The target is a DUF1805 domain-containing protein.

Target sequence: MMQIDSIEIGGKVYQFFKSDLGNAPLLFIKGSKGYAMCGYLNMETSNKVGDIAVRVMGVKTLDDMLSAKVVEASQEAQKVGINPGDVLRNVIDKL

Starting minibinder sequence: GIYEAEVLFIRKFKVLKAYIDADDLEKLKGKTVTLNFEDSGEIKTFSVDNVIKHPYDEYSTIYVVNMFNEDLGPAALLIVEDDNDD

Computed backbone of the complex, before any changes:
Amino acid sequence: MMQIDSIEIGGKVYQFFKSDLGNAPLLFIKGSKGYAMCGYLNMETSNKVGDIAVRVMGVKTLDDMLSAKVVEASQEAQKVGINPGDVLRNVIDKL
Amino acid sequence: GIYEAEVLFIRKFKVLKAYIDADDLEKLKGKTVTLNFEDSGEIKTFSVDNVIKHPYDEYSTIYVVNMFNEDLGPAALLIVEDDNDD
Repeated sequence: MMQIDSIEIGGKVYQFFKSDLGNAPLLFIKGSKGYAMCGYLNMETSNKVGDIAVRVMGVKTLDDMLSAKVVEASQEAQKVGINPGDVLRNVIDKL
Repeated sequence: GIYEAEVLFIRKFKVLKAYIDADDLEKLKGKTVTLNFEDSGEIKTFSVDNVIKHPYDEYSTIYVVNMFNEDLGPAALLIVEDDNDD
């Protein structure tokens, strides 16, 4: 039902959360500085609290998520060089 | 009614079990909810930002309650409710 894993990407360790929600899972990757989230989580809150956060959409697996384009980046994420349209794998080192 | 829930704390990457007493999960947006955490016995309140309702399986629905606490930051409350189709 819920899966929590540590994953290594480019020499850095991230925490991966997956919860089965029927058709599409809730996916979440936590880095040392910020996090990547799916469409189930709220970007408005991330901006309100000043988090480095990015959103991807239409993803069912970790590989989907890493290959997906950022559809939304919080103001703090943009300040560190992450923008909508970036492929998550290429910018995940900034999370 | 009282619901058993999993709470994902986004900043700390921590999942805890809690209970919530709510009349209507779909109407929580904009309200403050009180959670009783199972292991610690702590009682904490959160402001609800939105609620997403989604089919879970043939007989149940999942609610994703996006919420916020000033000390704990953003969190997601996950509740699976059996459908009452009688």

The structures and binding effects described here, however plausible, are computed and have not been measured.

Q: The binder's Phe13 rests against the target's Ile4, Gln15, Phe16, Phe17, Phe28 and Lys30. What does the swap F13W do?

A: The calculation disfavors it, so the starting design remains the running best. No reliable pose emerges, but tryptophan may be too bulky for this site.

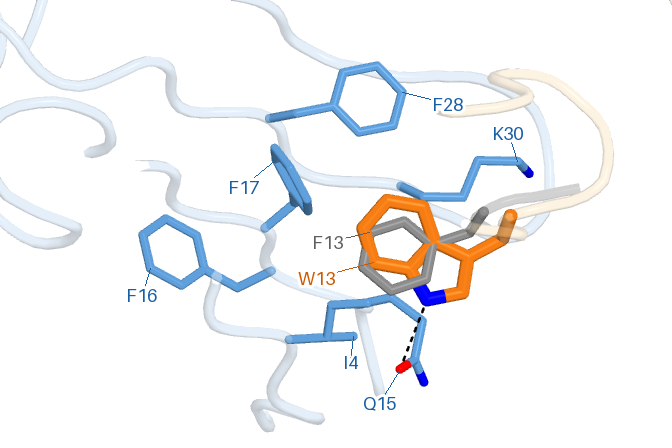
F13W, with the old side chain gray, the new one orange, and target Ile4, Gln15, Phe16, Phe17, Phe28 and Lys30 blue. Only one of the repeated predictions is pictured each time, with dashes for its possible hydrogen bonds; the text follows the consensus of the predictions, so the two can differ.

Q: Target Lys30 is among those neighbors. How does a negative charge fare, with F13E?

A: The predicted effect is negative, and the pose is uncertain. Any attraction to the lysine probably cannot repay the loss of hydrophobic packing.

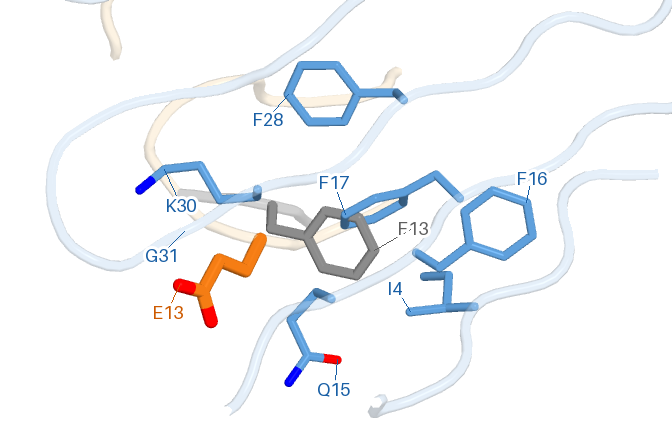
F13E beside target Phe17, Phe28 and Lys30.

Q: In a binder loop, Arg11 forms a salt bridge with target Asp51, touches target Val49 and hydrogen-bonds to its backbone. What about R11V?

A: It is predicted to be damaging. The new contacts are unresolved, but a valine side chain can supply neither polar interaction.

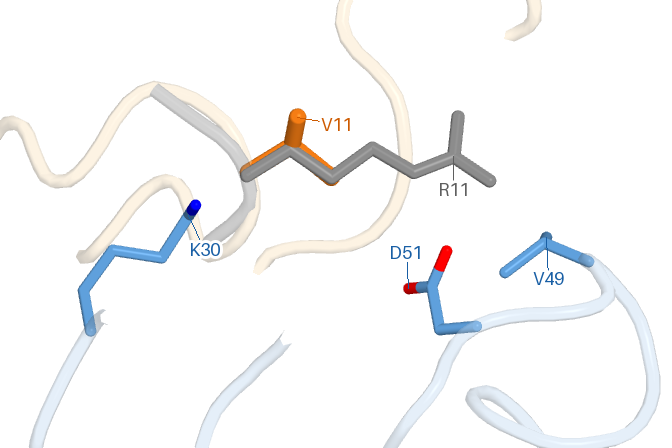
R11V near target Lys30, Val49 and Asp51.

Q: Asn69, on the binder's fifth strand, has no consistent contact with the target. Does N69D matter?

A: It is predicted to be tolerated, without gain, and is not kept. Asp69 also finds no steady partner, which may explain the indifference.

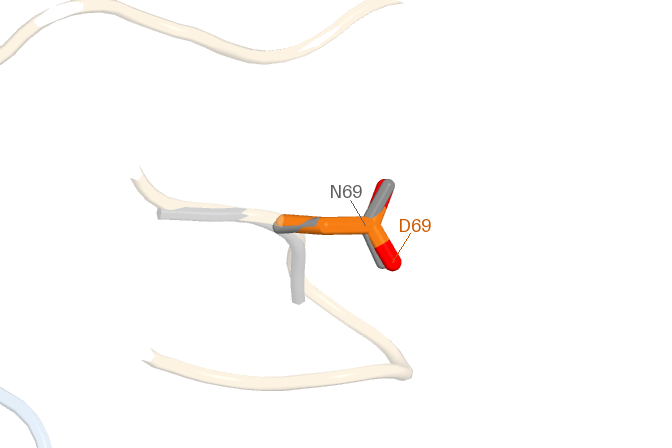
N69D, with no target residue close enough to draw.

Q: Leu8, on the binder's first strand, lies against target Phe17 and Phe28. What follows from L8W?

A: This swap is strongly disfavored by the calculation. With no dependable pose, one can only infer that the space holding leucine cannot take a double ring.

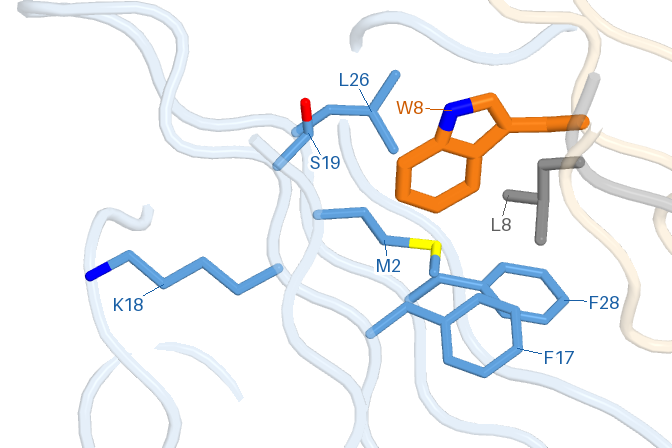
L8W among target Met2, Phe17, Leu26 and Phe28.

Q: Binder Asn66 hydrogen-bonds to the backbone of Tyr40 in a target loop and touches Leu41 and Asn42 there. How does N66S compare?

A: The predicted effect is neutral, and asparagine stays. Serine only grazes the loop, while binder Phe68 and Pro74 gain contacts with target Lys48 and Val49, respectively, perhaps compensating.

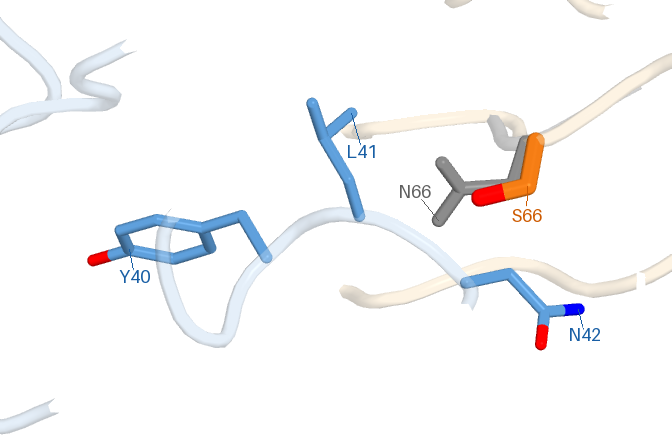
N66S beside target Tyr40, Leu41 and Asn42.

Q: This round returns to binder Phe13, next to target Phe17 and Phe28. What does a different ring do, in F13H?

A: The swap is predicted to be damaging and yields no trustworthy pose. Histidine is probably too small and polar to replace phenylalanine here.

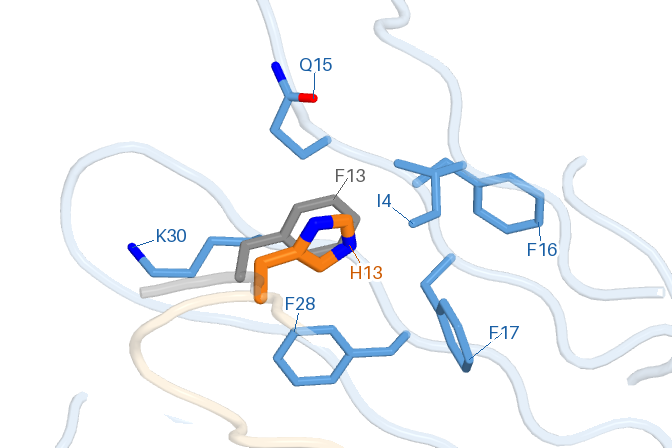
F13H near target Ile4, Phe17 and Phe28.

Q: The binder's loop residue Ile10 touches target Phe28 and Tyr35. What happens with I10A?

A: The calculation disfavors it. The binder's placement is unclear, but a lone methyl group likely falls short of those rings.

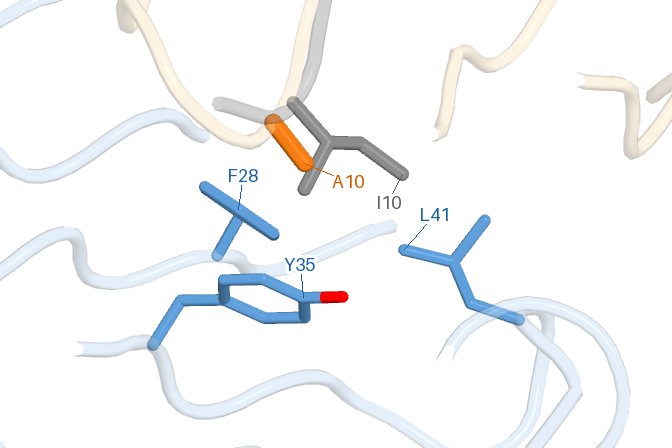
I10A with target Phe28, Tyr35 and Leu41.

Q: R11M puts a long, uncharged side chain where binder Arg11 meets target Val49 and Asp51. How does it fare?

A: Its predicted effect is negative, with no settled pose. Since valine also loses, arginine's charge and hydrogen bonding seem to matter more than length alone.

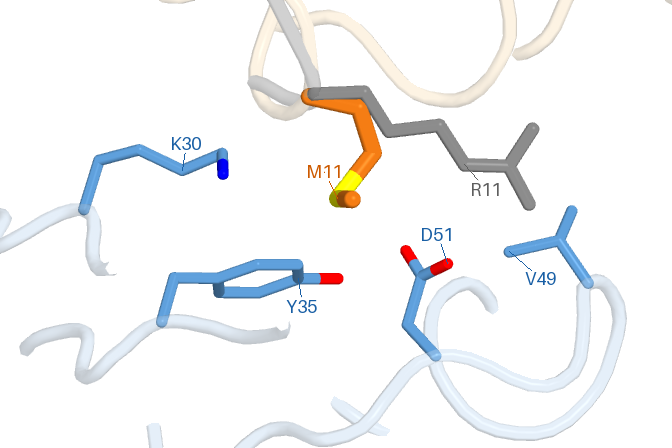
R11M near target Tyr35, Val49 and Asp51.

Q: What if binder Ile10, beside target Phe28 and Tyr35, becomes aromatic through I10F?

A: The calculation strongly favors it, making this the running best. Phe10 keeps both partners and also reaches target Met37 and Leu41, although binder Asp49 loses its salt bridge to target Lys48. Together with the alanine result, this suggests a hydrophobic hollow that isoleucine only partly fills.

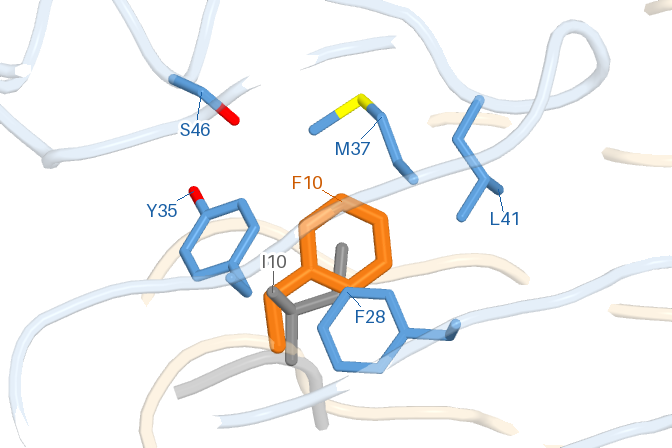
I10F among target Phe28, Tyr35, Met37 and Leu41.

Q: With Phe10 carried forward, binder Phe13 touches target Ile4, Gln15, Phe17, Phe28 and Lys30. What does F13M do?

A: It is predicted to be damaging. Methionine keeps most of these neighbors, trading target Ile4 for Phe16. Given the other swaps here, the site seems to prefer a flat, nonpolar ring of phenylalanine's size.

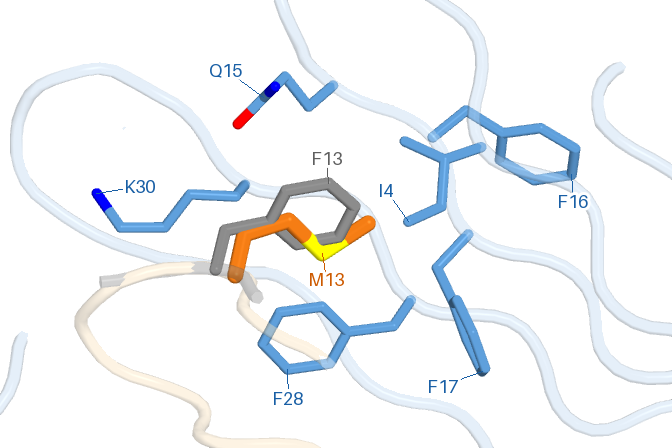
F13M with target Ile4, Phe16, Phe17 and Phe28.

Q: Binder Phe68 leans on Thr45 and Val49 in a target helix. How does F68L compare?

A: The calculation has no clear preference, so phenylalanine stays. Leucine touches the same pair, suggesting that a ring is unnecessary here.

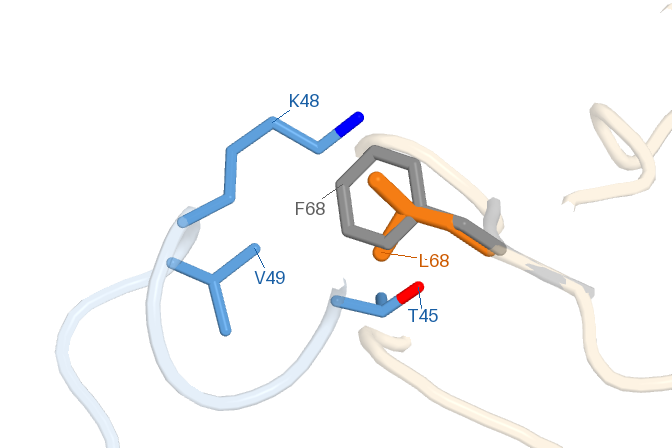
F68L beside target Thr45, Lys48 and Val49.

Q: Val15, on the binder's second strand, contacts target Ile4 and Phe17. What comes of V15L?

A: The predicted effect is negative. Leucine keeps both partners, but contacts shift elsewhere, with binder Tyr56 leaving target Leu21 and binder Val64 moving from target Tyr40 to Leu26. The longer side chain may nudge the sheet out of position.

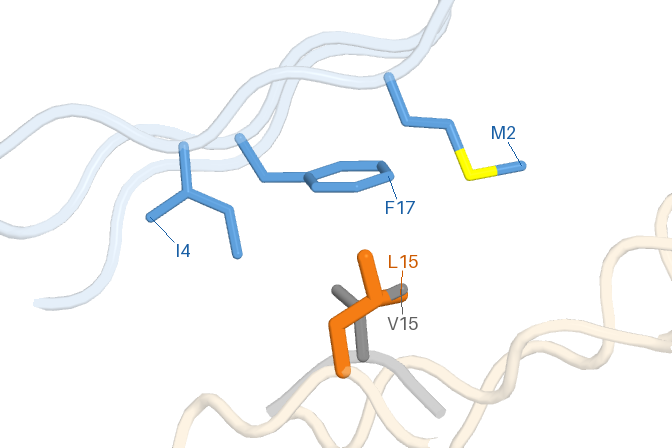
V15L near target Met2, Ile4 and Phe17.

Q: Ile62, on the binder's fifth strand, touches target Leu21. What does trimming it with I62V do?

A: This is predicted to be advantageous and joins the running best. Valine still touches target Leu21, and binder His54 now packs there too. Removing a methyl group may let that target loop settle more comfortably.

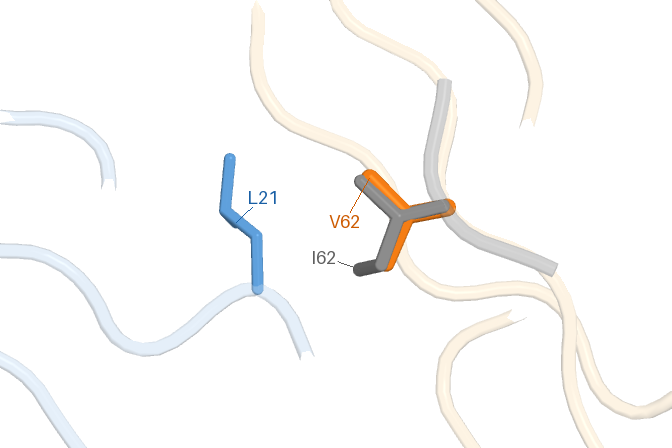
I62V beside target Leu21.

Q: Binder Asn66 now hydrogen-bonds to the backbones of target Tyr40 and Asn42, and lies against Leu41 and Asn42. What about N66W?

A: The predicted effect is strongly negative. Tryptophan adds packing with target Met37 and Tyr40 but loses the bond to Asn42, and binder Phe10 loses touch with target Leu41. Since serine is tolerated, crowding is a likelier cause than the missing bond.

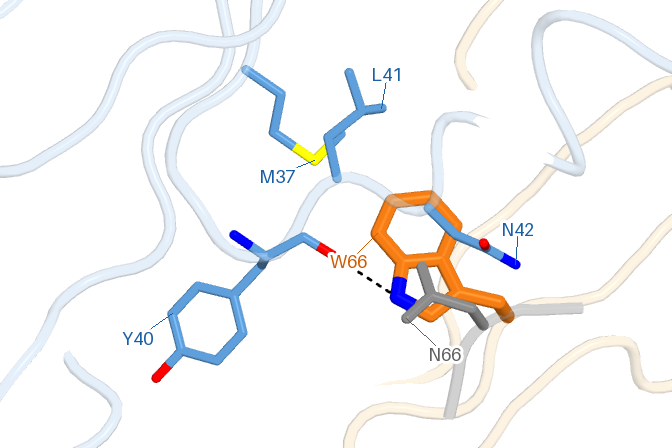
N66W among target Met37, Tyr40, Leu41 and Asn42.

Q: Binder Phe68 still contacts target Thr45 and Val49. What happens with F68V?

A: It is predicted to be tolerated, leaving the running best unchanged. Valine reaches only Thr45, while binder Arg11 and Pro74 move against target Val49, possibly making up the difference.

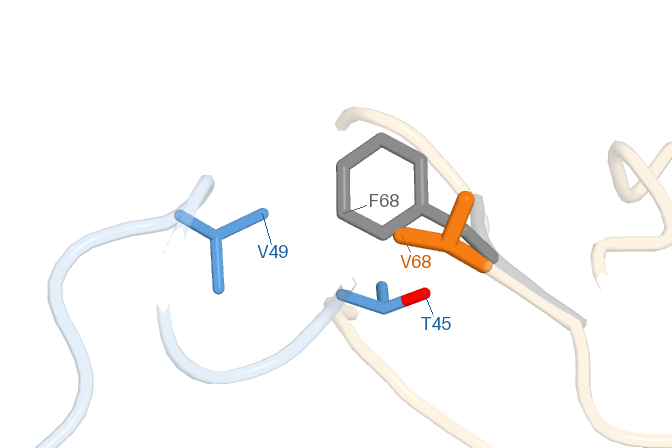
F68V beside target Thr45 and Val49.

Q: His54, on the binder's fourth strand, touches target Leu21 and Tyr40 and hydrogen-bonds to the latter. How does H54Q fare?

A: It is favored by the calculation and becomes the running best. Glutamine keeps both interactions with target Tyr40 and exchanges packing against Leu21 for a hydrogen bond to its backbone. A flexible amide may bridge the two target loops more easily than a rigid ring.

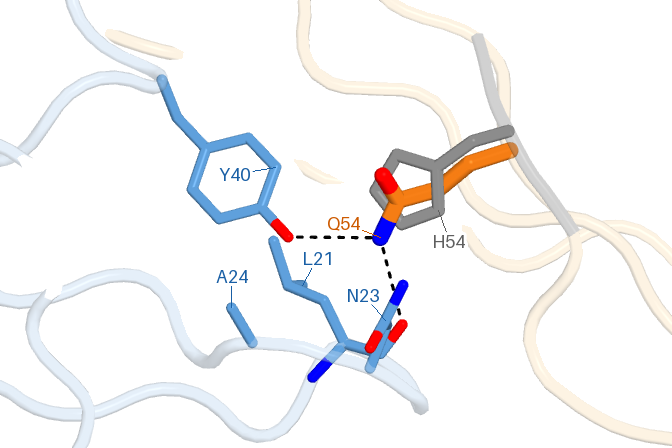
H54Q with target Leu21, Asn23, Ala24 and Tyr40.

The best design overall carries I10F, I62V and H54Q, and the calculation strongly favors it over the start.

Its sequence: GIYEAEVLFFRKFKVLKAYIDADDLEKLKGKTVTLNFEDSGEIKTFSVDNVIKQPYDEYSTVYVVNMFNEDLGPAALLIVEDDNDD

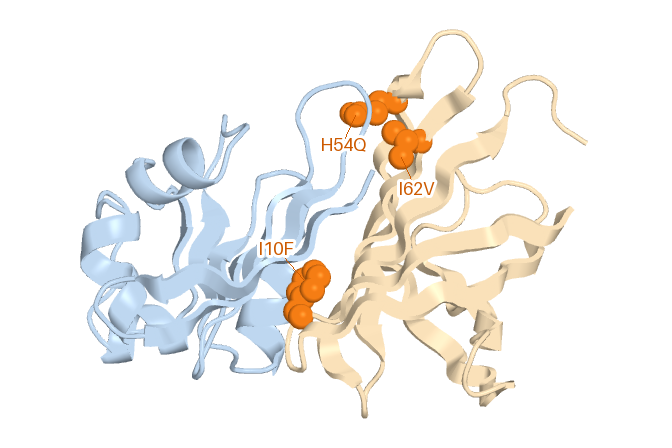
The final complex, with the target pale blue, the binder pale orange, and the side chains changed by I10F, I62V and H54Q as orange spheres.

Against this target, the predictions favor closely fitted hydrophobic side chains over its Phe17, Phe28 and Tyr35. On the binder, that means phenylalanine at position 10, large enough to reach target Met37 and Leu41, along with phenylalanine at 13, leucine at 8 and valine at 15. Valine is also preferred to isoleucine at binder position 62, against target Leu21.

Around this core, they favor specific polar partners: binder Arg11 for target Asp51 and the Val49 backbone, and binder Gln54 for target Tyr40 and the Leu21 backbone. Other binder positions are more forgiving, with 66 accepting asparagine or serine, 68 phenylalanine, leucine or valine, and 69 asparagine or aspartate.

The predictions argue against tryptophan at binder positions 8, 13 and 66, lengthening Val15, shrinking position 10, removing the charge at 11, or giving position 13 a polar or flexible side chain. Added bulk appears to help only where the target has room for it.